The target is a GAF domain-containing protein from Actinoplanes.

Target sequence: MRADLLRDFLPAIRTVDRLVDVARLGLDREAERPFLTDLVDRVVHRLDTPFVMIDVLLNDAQVFLAGHGPVPDFLQESGGTPLEWAFCQPLVTERAPRSVADLTADPLFHDNPLVTVGGVRAYAAAPLVSQSGHVLGGLCGLDTRPRPFSRDDLLFLQATAEEVVERLEERADRP

Starting binder sequence: SRRERREIFRRKMSLIDDDSISDQELLAAGLYMWRELRALSDDPAAGEEAQAAAHEFTRALRARTRRR

A model of the two together, with the target as the first chain:
Amino acid sequence: MRADLLRDFLPAIRTVDRLVDVARLGLDREAERPFLTDLVDRVVHRLDTPFVMIDVLLNDAQVFLAGHGPVPDFLQESGGTPLEWAFCQPLVTERAPRSVADLTADPLFHDNPLVTVGGVRAYAAAPLVSQSGHVLGGLCGLDTRPRPFSRDDLLFLQATAEEVVERLEERADRP
Amino acid sequence: SRRERREIFRRKMSLIDDDSISDQELLAAGLYMWRELRALSDDPAAGEEAQAAAHEFTRALRARTRRR
Repeated sequence: MRADLLRDFLPAIRTVDRLVDVARLGLDREAERPFLTDLVDRVVHRLDTPFVMIDVLLNDAQVFLAGHGPVPDFLQESGGTPLEWAFCQPLVTERAPRSVADLTADPLFHDNPLVTVGGVRAYAAAPLVSQSGHVLGGLCGLDTRPRPFSRDDLLFLQATAEEVVERLEERADRP
Repeated sequence: SRRERREIFRRKMSLIDDDSISDQELLAAGLYMWRELRALSDDPAAGEEAQAAAHEFTRALRARTRRR
């Protein structure tokens, strides 16, 4: 199961065209992106999850562009995680929002260290899809308590993820 | 340097078998080592070491939580 997920995921995110998009949008560089803060805040208030993250899949890491929540010091200091811990791996192939009401019961993620040690229990996300059609990462809400997410929650995430990408694309178009 | 990366790797990898540290301490140590090795990634060997370390810590954490 885990080997099959990594087998398909890594080649999909390491294509030249996708990595060119990541670089074009400046997502491989560390930078403050205050223009994303209000979008993160909207998700916090709409989903009422203690954690909200905008994350990007680089060729070697998941990195956090923006977020909200009492992030443990070790995650704040790392600024990201190894790729094999990314919950947004299925977003790359499914290209649609998804949720998991209880990650401890999920066949893909039940033994993920963020779940088993980090205490993450619930997850909802929408893919960040560039104008060229590549999945850059995800906009997600995370909770330490199991809980369902409605279809309307996922539609909201999808619309907000589209706004995140729109702002990233607008900044990439400036000379 | 290559020597610095090897020392970081060895120190943190020894924690995998240390039953006296908690799962949270092992998680934090693994992330710290991964970040430090990744930051030195101008050397291709450092990138491979970061990925290898992340994988070994992930395996260790999974093994610990299955036993508990």

Every structure and every effect on binding described here is a computational prediction, not a measurement.

## Mutant 1: positions 61 and 66

After the binder mutations L61F and R66W, how well does it bind? Less well, by prediction. In the binder's third helix, Leu61 rests on target Pro113, while Arg66 has no steady partner. The two aromatic replacements may be hard to accommodate, but the mutant has no reliable pose to show why. The starting design remains the current lead.

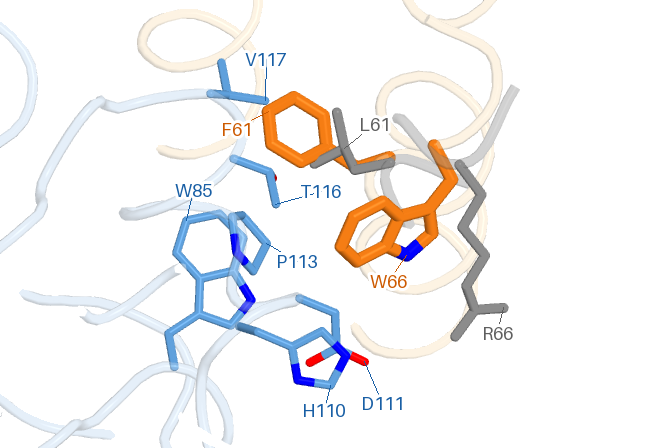
L61F and R66W near target Trp85, Pro113 and Val117, with old side chains gray, new ones orange and target residues blue. Throughout, dashed lines are the polar contacts of just the one model drawn; the text goes by what most predictions agree on, which may be fewer bonds.

## Mutant 2: positions 34 and 58

Would W34L and T58I be worth keeping? No, predicted binding declines sharply. Binder Trp34, in the second helix, covers target Ala61, Gly80, Thr81 and Pro82, and binder Thr58 hydrogen-bonds to target Glu84 and Trp85. Losing the broad ring or the hydroxyl could be responsible, though the mutant's placement is uncertain.

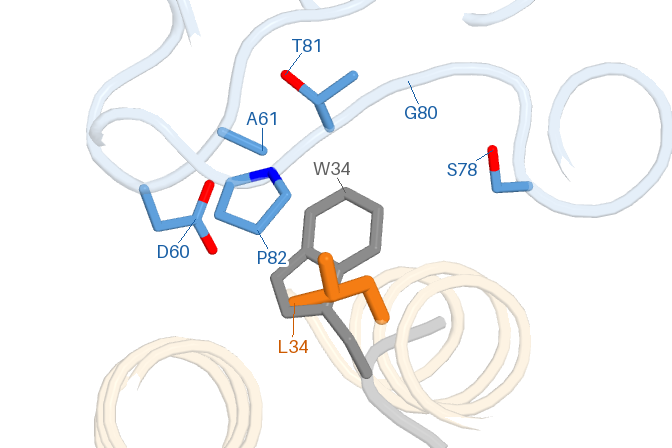
W34L beside target Ala61, Gly80, Thr81 and Pro82.

## Mutant 3: positions 28 and 32

Do A28L and Y32R improve or worsen binding? They greatly improve it in the prediction. In the binder's second helix, Leu28 touches target Phe74 as alanine did, while Arg32 forms a salt bridge to target Glu77 where tyrosine had no steady contact. Binder Glu48 also pairs with target Arg14. The added charge pairs plausibly help, though neither mutation is tested alone. This mutant becomes the current lead.

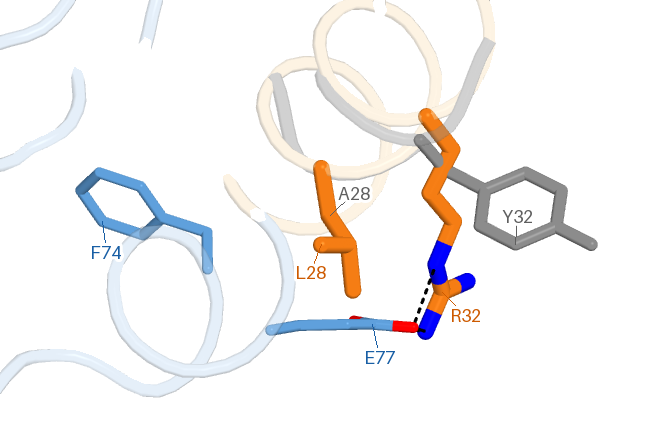
A28L and Y32R with target Phe74 and Glu77.

## Mutant 4: positions 28 and 55

How well does the binder hold after L28I and H55W? Probably less well than the current lead. Ile28 still meets target Phe74. In the binder's third helix, Trp55 lies against target Glu84 but hydrogen-bonds to it only through the backbone, suggesting that histidine's polar ring suits this acid better.

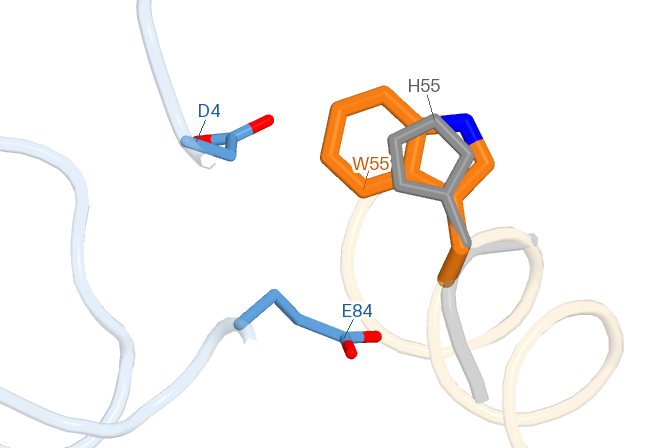
H55W with target Asp4 and Glu84.

## Mutant 5: positions 38 and 58

Are R38I and T58N worth adopting? No, computed binding declines. Binder Arg38 forms a salt bridge with target Asp60 and touches Ala61, and isoleucine does neither. Binder Asn58 stays on target Pro113 but switches its hydrogen bond from Trp85 to Glu84. The lost charge pair is a likely cost, though the switch may also matter.

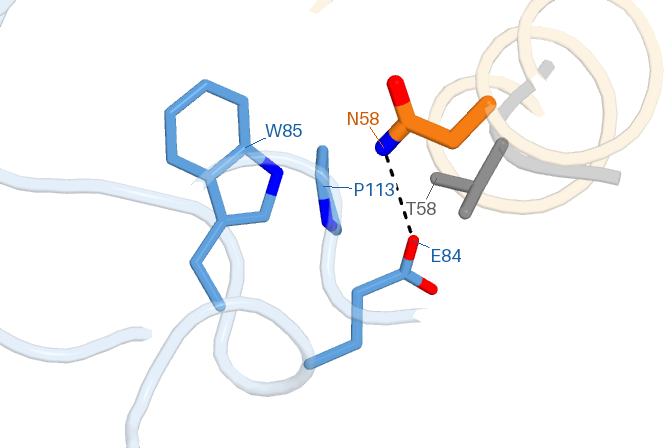
T58N with target Glu84, Trp85 and Pro113.

## Mutant 6: positions 27 and 35

Do L27S and R35K help or hurt? They are predicted to hurt binding badly. Binder Leu27 nestles among target Phe74, Trp85, Pro113 and Val117, whereas small, polar serine only grazes Val117. Binder Lys35 retains arginine's hydrogen bond to the backbone of target Glu77, so the vacated hydrophobic patch is the likelier cause.

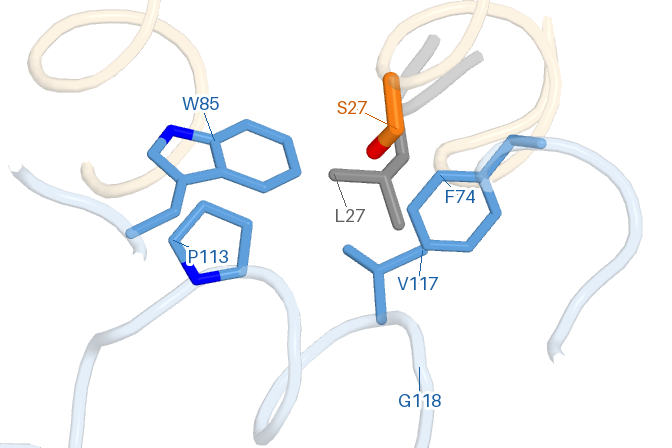
L27S among target Phe74, Trp85, Pro113 and Val117.

## Mutant 7: positions 32 and 61

After R32K and L61A, how well does the binder bind? Probably far less well. Binder Lys32 keeps the positive charge but loses the salt bridge to target Glu77. Binder Leu61, which touches target Val117 in the current lead, becomes an alanine with no steady contact. Either loss could contribute.

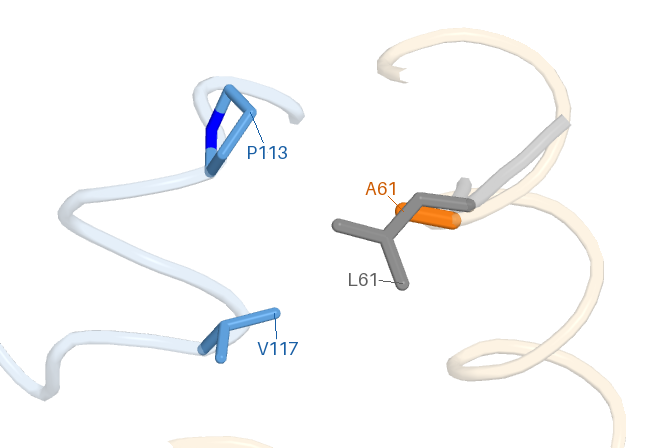
L61A near target Pro113 and Val117.

## Mutant 8: positions 27 and 31

Would L27I and L31F be worth keeping? No, modelled binding falls steeply. Binder Leu31 lies against target Phe74, Ser78, Thr81 and Trp85, a helical turn from Leu27. Both replacements are hydrophobic, so shape or bulk may be the problem, but no trustworthy pose confirms this.

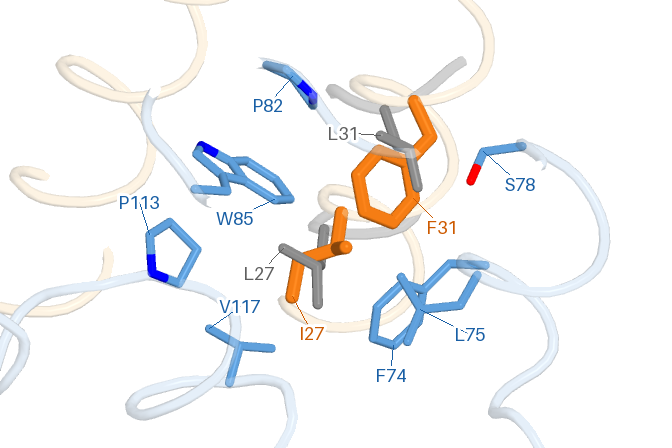
L27I and L31F near target Phe74, Leu75 and Trp85.

## Mutant 9: positions 27 and 38

Do L27Q and R38I improve or worsen binding? They worsen it greatly in the prediction, leaving no dependable pose. Binder Gln27 would bring a polar amide to the hydrophobic patch around target Phe74, and Ile38 cannot pair with target Asp60. The drop exceeds that of the earlier R38I mutant, hinting that position 27 contributes.

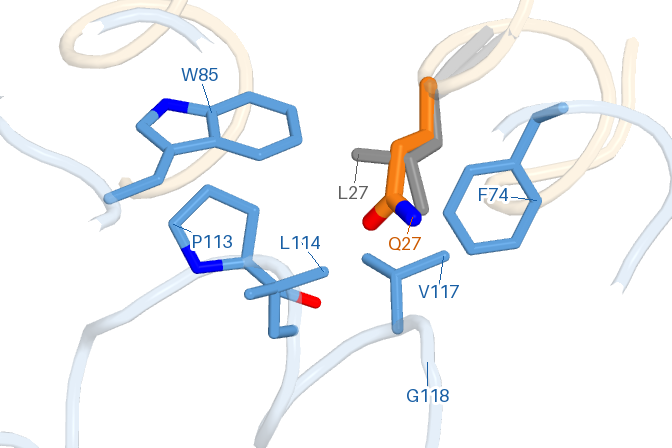
L27Q near target Phe74, Trp85, Pro113 and Val117.

## Mutant 10: positions 28 and 31

How well does the binder bind with L28V and L31V? Probably about as well as before. Both binder valines touch target Phe74. Val31 also keeps target Trp85 and gains Leu75, while giving up Ser78 and Thr81. Smaller hydrophobic residues seem tolerable here, but the current lead stays.

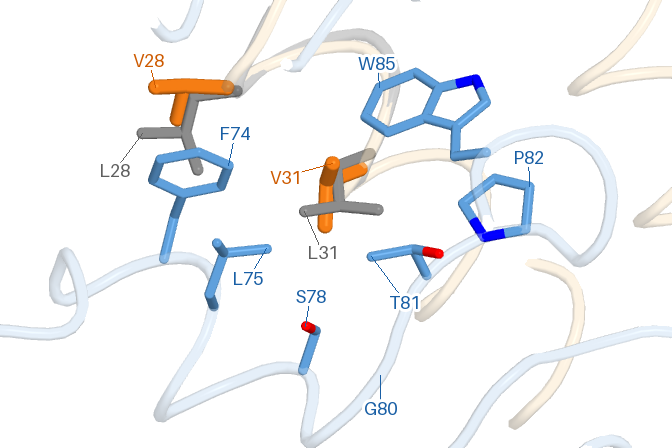
L28V and L31V near target Phe74, Leu75 and Trp85.

## Mutant 11: positions 24 and 48

Should Q24N and E48Q be adopted? No, predicted binding weakens. Binder Gln24 rests on target Val117, which the shorter asparagine hardly reaches. Neutral Gln48, in the binder's third helix, loses the salt bridge to target Arg14. Both reach and charge may matter.

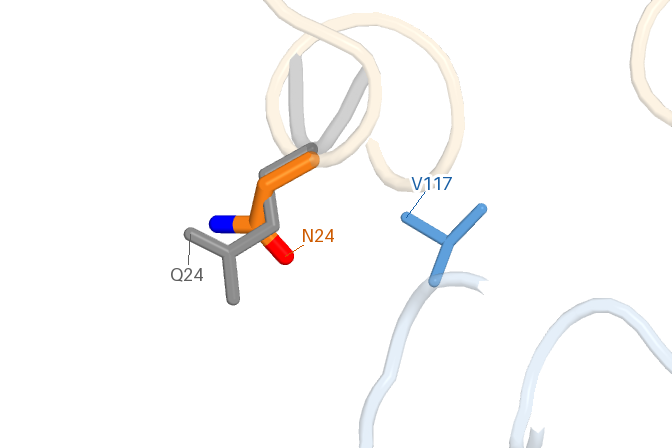
Q24N beside target Val117.

## Mutant 12: positions 27 and 34

Do L27Q and W34T strengthen or weaken binding? They are expected to weaken it severely. The binder trades Leu27 by target Phe74 for a polar residue, and Trp34 over target Gly80 to Pro82 for a small one. Lost hydrophobic packing is a reasonable inference, although the mutant cannot be placed with confidence.

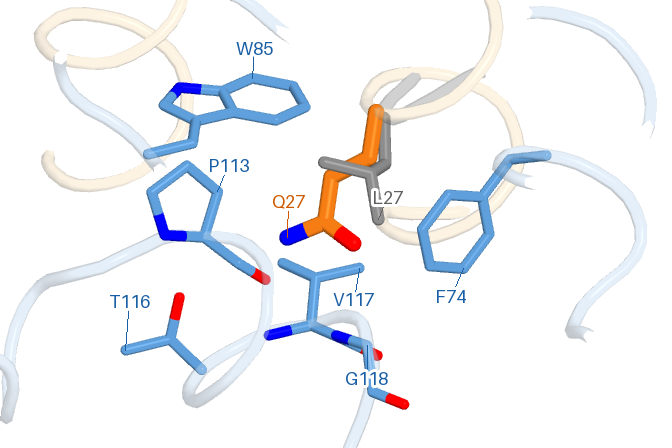
L27Q, laid onto the current lead's pose, near target Phe74, Trp85 and Val117.

## Mutant 13: positions 28 and 65

After L28A and T65V, how well does the binder bind? Probably better than before. Binder position 28 returns to alanine and still touches target Phe74. Late in the third helix, binder Val65 brushes target Thr116 and Val117, where threonine brushed only Val117. These light contacts do not clearly explain the gain. This mutant becomes the current lead, carrying Y32R and T65V.

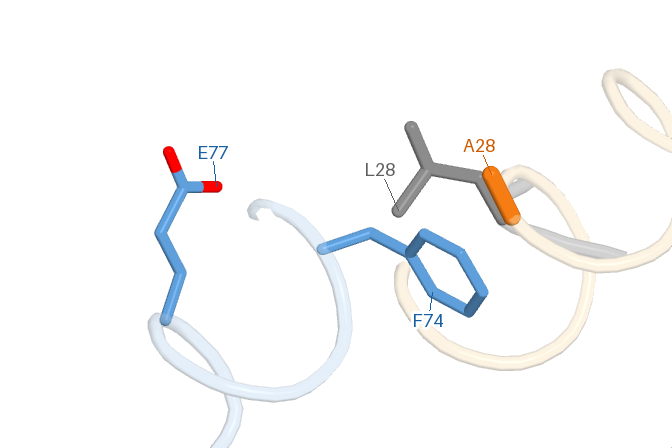
L28A with target Phe74 and Glu77.

## Mutant 14: positions 27 and 31

Would L27D and L31A be worth keeping? No, computed binding drops heavily, and no credible pose emerges. Both binder leucines contact target Phe74 and Trp85. Aspartate would put a charge against that nonpolar surface, and alanine would probably cover too little of it.

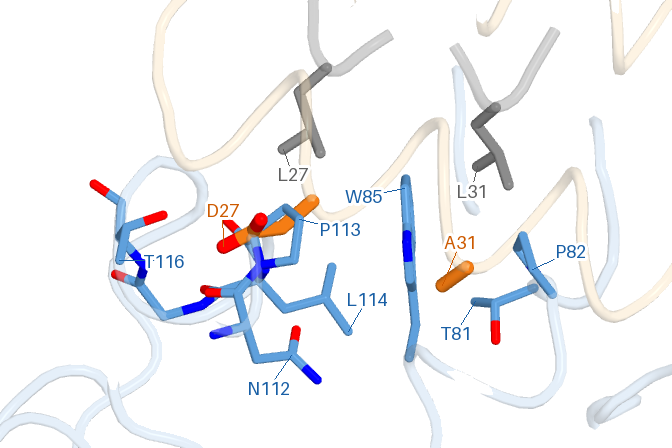
L27D and L31A, laid onto the current lead's pose, near target Pro82, Trp85 and Pro113.

## Mutant 15: positions 44 and 51

Do P44K and Q51K improve or worsen binding? They make it much worse in the prediction. Binder Pro44, in a loop, skims target Asn59 and Asp60, and lysine loses that touch. Binder Gln51 hydrogen-bonds to target Arg14, whereas Lys51 touches target Asp60 but brings a positive charge close to Arg14. Repulsion is a plausible cause, and the loop may also miss its rigid proline.

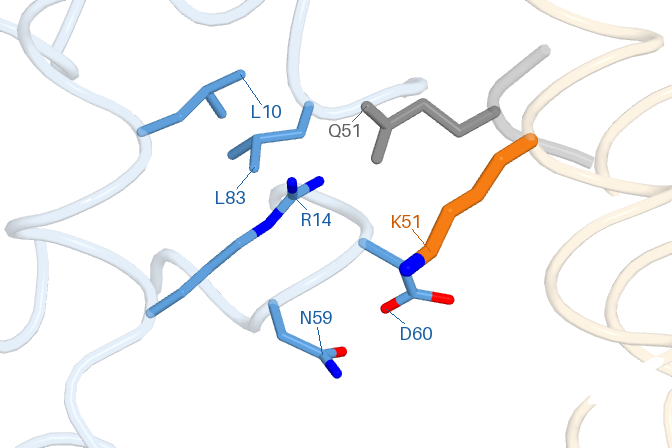
Q51K near target Arg14, Asn59 and Asp60.

## Mutant 16: positions 14 and 63

How well does the binder bind after S14A and A63E? Probably about as well as before. These positions, in its first and third helices, make no steady target contact before or after, which fits the neutral result. Neither mutation is kept.

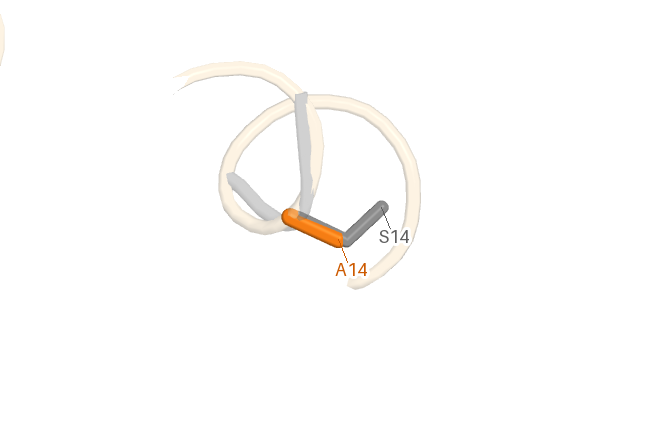
S14A, with no target residue close enough to be drawn.

## What the predictions favor

The best design overall is mutant 13, which differs from the start by Y32R and T65V and is predicted to bind far better.

Final sequence: SRRERREIFRRKMSLIDDDSISDQELLAAGLRMWRELRALSDDPAAGEEAQAAAHEFTRALRARVRRR

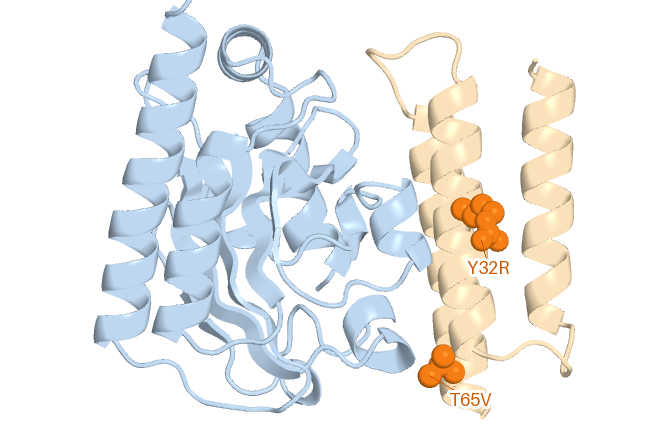
The final complex, with the target pale blue, the binder pale orange and the side chains changed from the start as orange spheres.

Because the mutations come in pairs, preferences at single positions are inferences. The predictions favor a hydrophobic face on the binder's second helix: Leu27 against target Phe74, Trp85, Pro113 and Val117, leucine or valine at 31 beside it, and Trp34 over target Gly80 to Pro82. Alanine suffices at binder position 28.

Around that core, they favor matched polar partners: binder Arg38 with target Asp60, Glu48 and Gln51 with target Arg14, His55 with target Glu84, and Thr58 with target Trp85. Binder Gln24, Leu61 and Val65 are worth retaining near target Val117. So is Arg32, although its salt bridge to target Glu77 is not among the final design's steady contacts.

The predictions argue against polar or charged residues at binder position 27, shrinking Trp34, removing the charges at 38 and 48, and placing a positive charge near target Arg14. Even hydrophobic swaps call for care, since isoleucine at 27 with phenylalanine at 31 fares poorly.